# Substitutions in a nanobody designed against a TonB family protein

The target is a TonB family protein from Spongiibacter pelagi, and the sequence shown may be a single domain of it.

Target: MAESKCPHDQGIYCPDIEAPRVTELKEGTVQIKYTVLPSGSVSDIEVLESTGDPRWVQAVTGTVHLWKYKKSQKEYKQEFKFSAVLGP

The binding site centres on a helix, flanked by a strand and neighbouring loops. The binder is a 122-residue nanobody, numbered sequentially along its chain rather than by an antibody scheme.

Starting design: QVQLAESGGGLVQAGGSLRLSCAASGRTSSIVSMGWFRQAPGKERDFVAGINLFLDKTYYADSVKGRFTITRDNYKNTLYLQMDSLKPEDTAVYYCKGLTFDEETYEASDVWGQGTLVTVSS

In silico complex, binder last:
Amino acid sequence: MAESKCPHDQGIYCPDIEAPRVTELKEGTVQIKYTVLPSGSVSDIEVLESTGDPRWVQAVTGTVHLWKYKKSQKEYKQEFKFSAVLGP
Amino acid sequence: QVQLAESGGGLVQAGGSLRLSCAASGRTSSIVSMGWFRQAPGKERDFVAGINLFLDKTYYADSVKGRFTITRDNYKNTLYLQMDSLKPEDTAVYYCKGLTFDEETYEASDVWGQGTLVTVSS
Repeated sequence: MAESKCPHDQGIYCPDIEAPRVTELKEGTVQIKYTVLPSGSVSDIEVLESTGDPRWVQAVTGTVHLWKYKKSQKEYKQEFKFSAVLGP
Repeated sequence: QVQLAESGGGLVQAGGSLRLSCAASGRTSSIVSMGWFRQAPGKERDFVAGINLFLDKTYYADSVKGRFTITRDNYKNTLYLQMDSLKPEDTAVYYCKGLTFDEETYEASDVWGQGTLVTVSS
């Protein structure tokens, strides 16, 4: 099971963004913006930029959609940039 | 342009089982992620279980692992939540949530169902 690490202090459950199982996947970046609702749920994801392999966009957005943040009094906007680099 | 409709809620005794359905309609090929959330009286809406359909990867909240199972029928565009070993604390309105993504415009959209009530009596 992949370790859940949240990139922001207010995050409490952030499943890892895993590589799509597709042919010849390449490196890429995805920058998104989204709303964190008072409940801590993610909504209104918007893709701001994408470079490299575009298939990272679905991997990122579909996983971030399931992230959870701490409860708050009112909703707020959060940005997140994902980079897929060559790894082991 | 996607709609979600939940069904399968009802009254069940503790220890019992229910299966919830979330039927998707409209431009269903655009759905990249779906999940179940629940809201108990006086509490906030919490994550229960979900799936990134693009990655074919499922996720469960710790409180339901081993008792709840997500399955899907891609032919019917329906996500199921099998709920076994139900407890009174599982009582809530259960909501289906989907994320759609348009590969050409890079636009993402949330869609929620209207909810289905599950009541677990002791």

All structures and outcomes here come from a prediction model, and real binding may differ.

## 1. D110H

Binder Asp110, in CDR3, hydrogen bonds to the backbone of target Asp44, close to that residue's like charge. The histidine variant scores level with the starting design, which is retained. His110 hydrogen bonds to the target backbone at Asp44 and Ile45 and packs against both, as well as Ser43 and His65. Binder Ser33 and Tyr106 lose packing, possibly offsetting these gains.

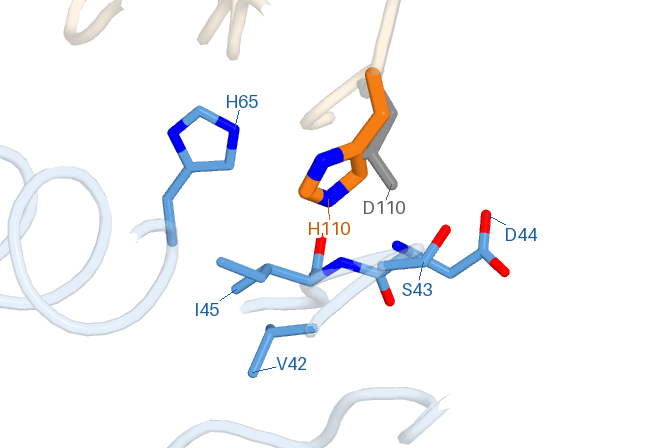
D110H is shown near target Ser43, Asp44, Ile45 and His65, with the old side chain gray, the new one orange and target residues blue. These views use one predicted model apiece and draw its polar contacts as dashes; the text counts only contacts that most of the models share.

## 2. S33H

In CDR1, Ser33 lies against target Gly62 and His65, hydrogen bonding to the glycine's backbone and to the histidine. S33H is a poorer predicted binder and is dropped. Its placement on the target is uncertain. Glycine lets a partner approach the helix closely, probably leaving little room for a ring.

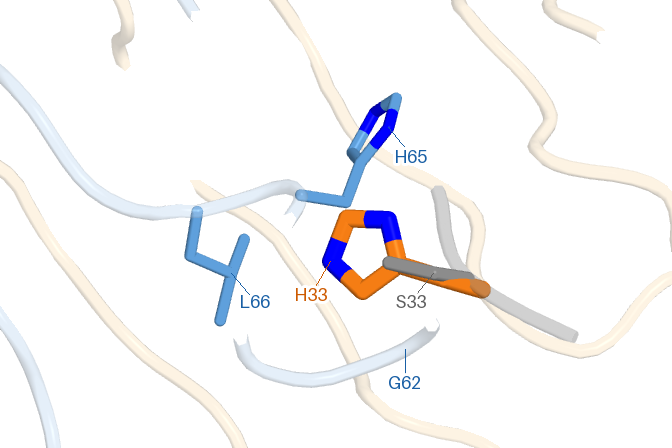
S33H is shown beside target Gly62, His65 and Leu66.

## 3. L99S

Leu99 of CDR3 packs against target Ile45, Thr61 and His65, between strand and helix. With serine here, the variant scores below the starting design and has no reliably modelled binding position. Serine is probably too small and polar to cover this patch.

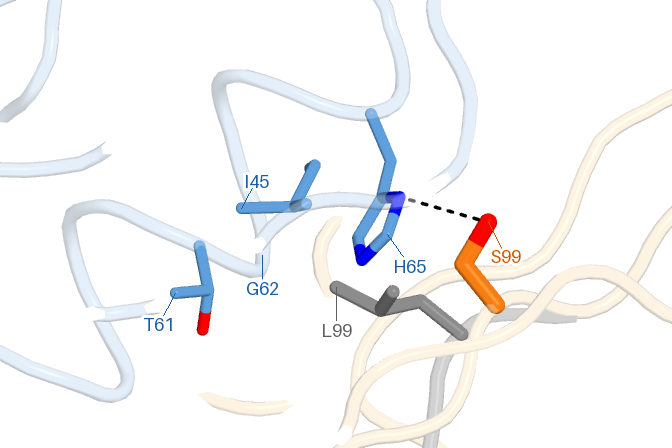
L99S is shown with target Ile45, Thr61 and His65.

## 4. S33V + L99F

These substitutions replace the serine at target Gly62 and His65 and the leucine at target Ile45, Thr61 and His65. The pair makes a poorer predicted binder, with no dependable interface. Valine lacks serine's hydroxyl and phenylalanine is bulkier than leucine, so either or both could be responsible.

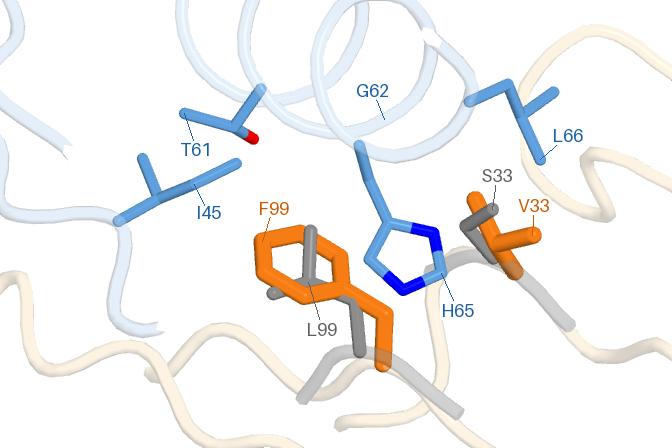
S33V + L99F is shown around target Ile45, Thr61, Gly62 and His65.

## 5. D110E

Glutamate lengthens the acidic binder side chain at position 110, which hydrogen bonds to target Asp44's backbone. Predicted binding is essentially unchanged, so the starting design stays. Glu110 rests against target Ser43, losing both the hydrogen bond and the close like charge. Together with D110H, this suggests a tolerant position.

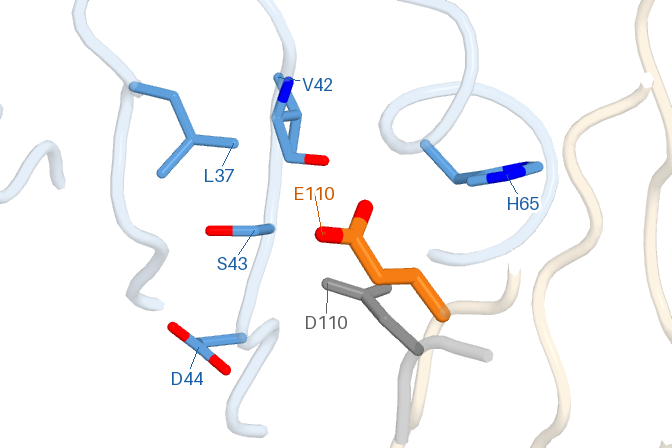
D110E is shown near target Ser43 and Asp44.

## 6. F54Q

The ring of Phe54, in CDR2, packs against target Pro20, Arg55, Gln58 and Ala59. F54Q scores far below the starting design and cannot be placed with confidence. A flexible, polar glutamine is probably a poor replacement for a broad hydrophobic surface between this loop and the helix.

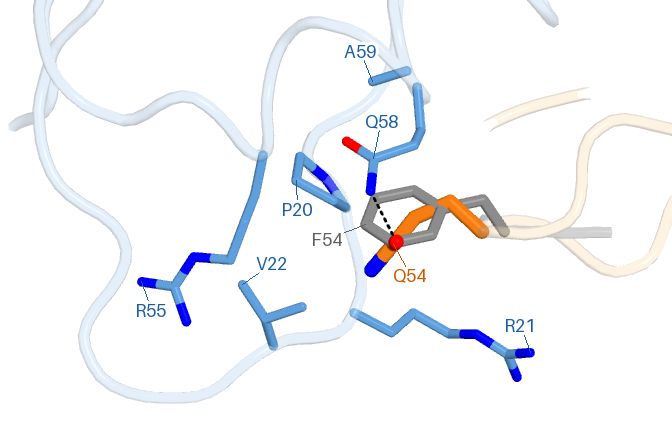
F54Q is shown among target Pro20, Arg55, Gln58 and Ala59.

## 7. L55Y

Next along CDR2, Leu55 touches target Glu18 and Ala59. Tyrosine gives a poorer predicted binder, and the substitution is discarded. The modelled contacts are too uncertain to interpret, but a rigid aromatic side chain may not fit here.

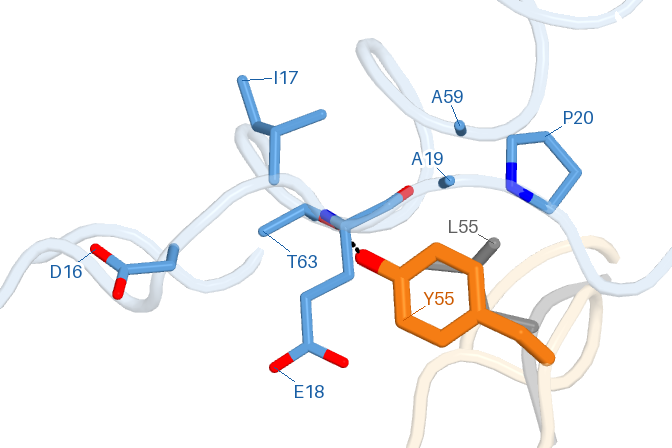
L55Y is shown with target Glu18, Ala19, Pro20 and Ala59.

## 8. S33V + G98Y

Valine replaces the serine bonded to target Gly62 and His65, while tyrosine replaces CDR3 Gly98, which has no consistent target contact. This variant scores below the starting design, and its binding position is unresolved. Lost hydrogen bonds or a distorted CDR3 could explain this, but neither substitution is tested alone.

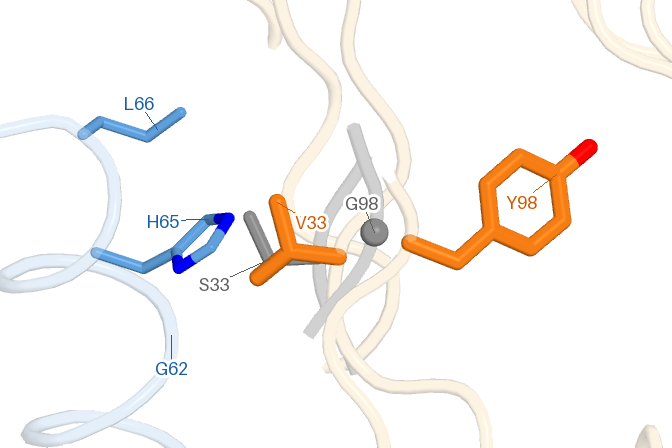
S33V + G98Y is shown in a close-up with target Gly62, His65 and Leu66.

## 9. L55F

Phenylalanine replaces the leucine lying against target Glu18 and Ala59. The result is a poorer predicted binder without a trustworthy bound structure. Since tyrosine fares similarly, ring size or shape is a likelier obstacle than tyrosine's hydroxyl.

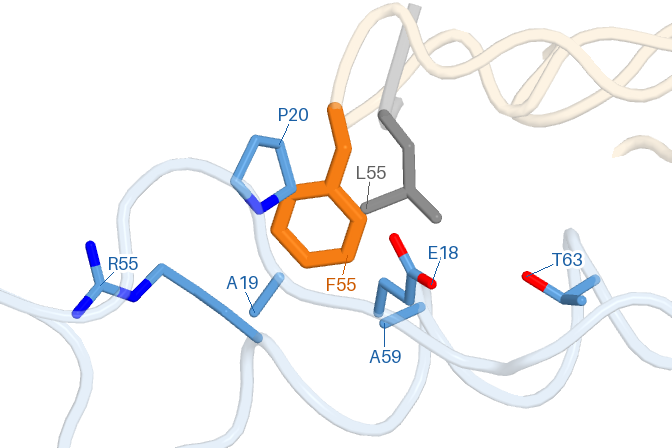
L55F is shown beside target Glu18, Pro20 and Ala59.

## 10. S33L

Leucine takes the place of the binder serine that hydrogen bonds to target Gly62 and His65. The variant falls far below the starting design, and the model cannot settle its placement. Leucine adds bulk and removes the hydroxyl, supporting the inference that this spot needs a small polar residue.

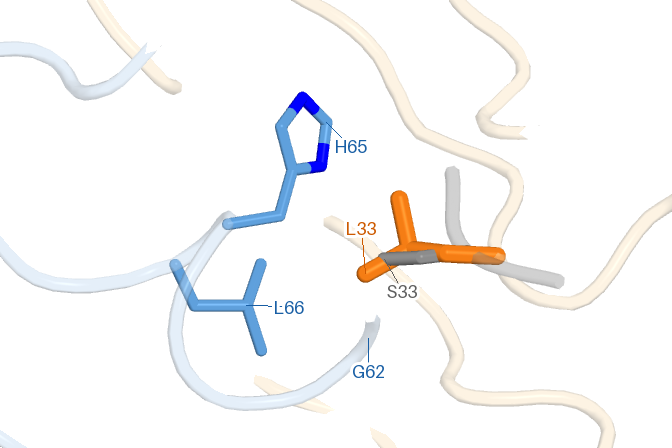
S33L is shown against target Gly62, His65 and Leu66.

## 11. L99N

Asparagine replaces the leucine packed on target Ile45, Thr61 and His65. L99N is a poorer predicted binder, with no reliable interface to inspect. Asparagine is much closer to leucine in size than serine is, so hydrophobic character probably matters here.

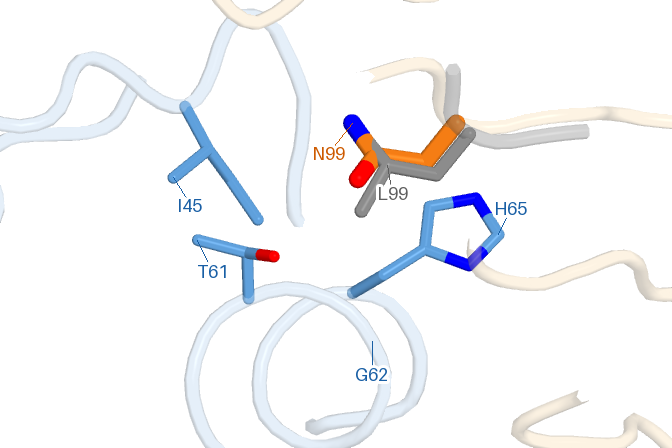
L99N is shown near target Ile45, Thr61 and His65.

## 12. Y59P + G98N

Tyr59 of CDR2 packs against target Pro15 and Leu66, whereas Gly98 makes no lasting contact. Changed together, they give a variant that scores below the starting design and docks uncertainly. Proline removes the aromatic ring and constrains the backbone, while asparagine may crowd CDR3. Their effects cannot be separated.

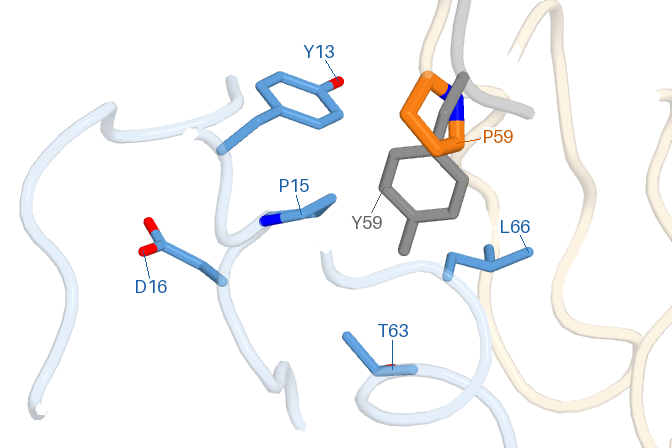
Y59P is shown with target Tyr13, Pro15 and Leu66.

## 13. Y59H

Histidine puts a smaller ring in place of the tyrosine touching target Pro15 and Leu66. The variant scores about the same as the starting design, which remains the best design so far. His59 keeps those contacts, suggesting that a flat ring suffices without tyrosine's hydroxyl.

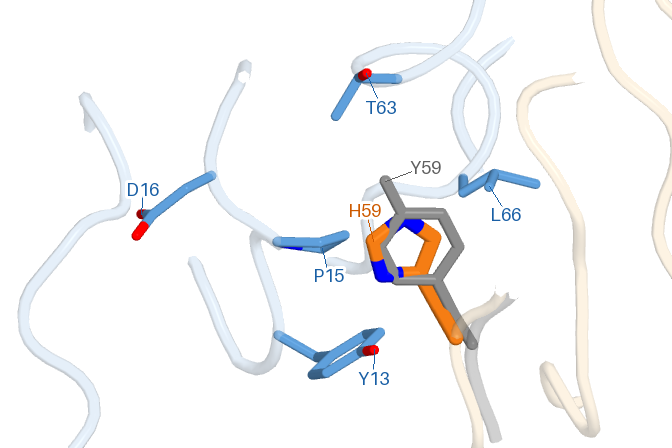
Y59H is shown beside target Pro15 and Leu66.

## 14. L55T

Threonine shortens the binder side chain that meets target Glu18 and Ala59. L55T is a better predicted binder and becomes the best design so far.

Thr55 keeps those contacts and adds target Ala19. Binder Phe54 gains a backbone-to-backbone hydrogen bond with target Arg21, and binder Asp56 packs against that arginine and forms a salt bridge with it. Meanwhile, Phe54 leaves target Pro20, and binder Lys57 loses its salt bridge to target Glu18. The smaller residue may let CDR2 shift toward Arg21, consistent with the aromatic variants being too bulky.

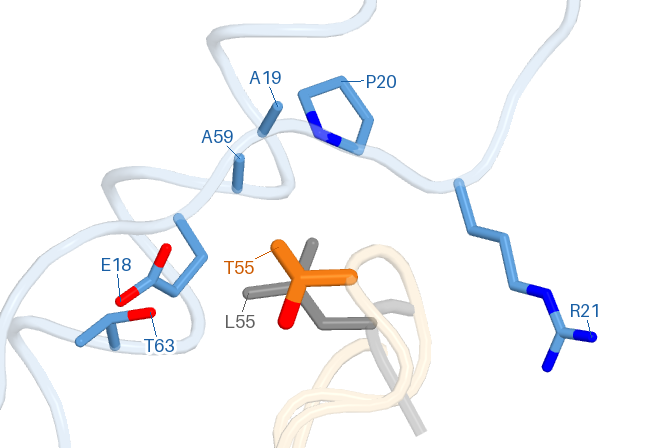
L55T is shown with target Glu18, Ala19, Arg21 and Ala59.

## 15. F101L

In the L55T design, Phe101 of CDR3 packs against target Val57 and Gln58. Leucine here scores above that design and is carried forward. Leu101 keeps the same partners, binder Tyr106 gains contact with Val57, and binder Glu103 loses its hydrogen bond to Gln58. The smaller hydrophobic side chain may give Tyr106 room to approach the helix.

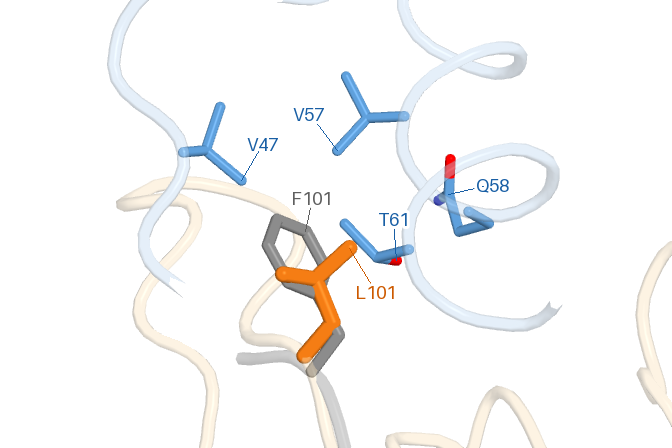
F101L is shown against target Val57 and Gln58.

## 16. T55L + E103L

In the best design so far, Thr55 contacts target Glu18 and Ala59, while CDR3 Glu103 only grazes target Gln58. Placing leucine at both positions yields a better predicted binder, and both substitutions are kept.

Leu103 packs against Gln58, and the restored Leu55 touches target Glu18, Pro20 and Ala59. Binder Lys57 regains its salt bridge to Glu18. Target Arg21 loses the Phe54 backbone bond and the Asp56 packing, and binder Glu44 loses contact with target Lys71. Leucine may cover Gln58 better than a loosely engaged glutamate, but neither substitution is isolated, so the gain belongs to the pair.

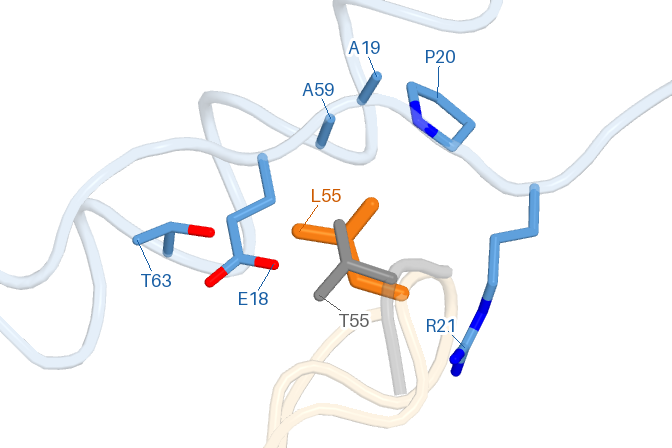
T55L is shown near target Glu18, Pro20, Arg21 and Ala59.

## The resulting design

Variant 16 is the best overall. With position 55 back to leucine, it differs from the start only by F101L + E103L. It is a far better predicted binder than the starting design, and its interface is modelled with confidence.

Final design: QVQLAESGGGLVQAGGSLRLSCAASGRTSSIVSMGWFRQAPGKERDFVAGINLFLDKTYYADSVKGRFTITRDNYKNTLYLQMDSLKPEDTAVYYCKGLTLDLETYEASDVWGQGTLVTVSS

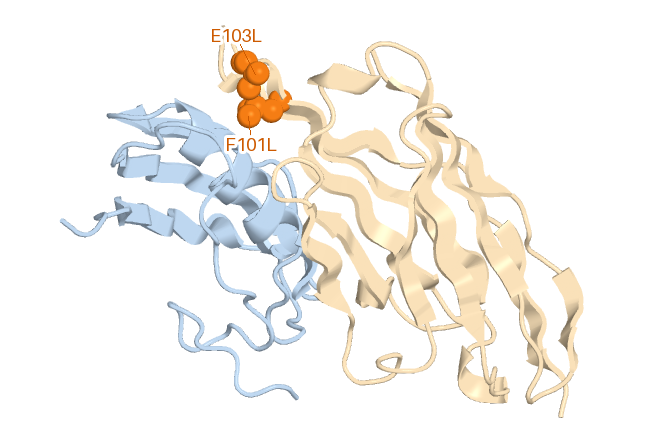
The final complex is shown with the target pale blue, the binder pale orange and the side chains that differ from the start as orange spheres.

## What the target wants from a binder

The predictions favor a small hydrogen-bonding serine at binder position 33, facing target Gly62 and His65. They also favor hydrophobic cover on either side, from Phe54 against target Pro20, Arg55 and Gln58, and from Leu99 against target Ile45, Thr61 and His65. Near target Gln58, leucine is preferred to phenylalanine at 101, and leucine at 103 is supported as part of a paired change.

Binder position 55 suits leucine or threonine, depending perhaps on the rest of the design. Position 59 accepts tyrosine or histidine, and 110 tolerates aspartate, glutamate or histidine. Binder Asn52 and Lys97 supply hydrogen bonds, and Asp46 pairs with target Lys68, but their importance is untested.

The predictions argue against larger residues at 33, polar replacements at 54 or 99, and aromatic rings at 55. Replacing Gly98 is disfavored only in combination with other substitutions, so its own role remains open.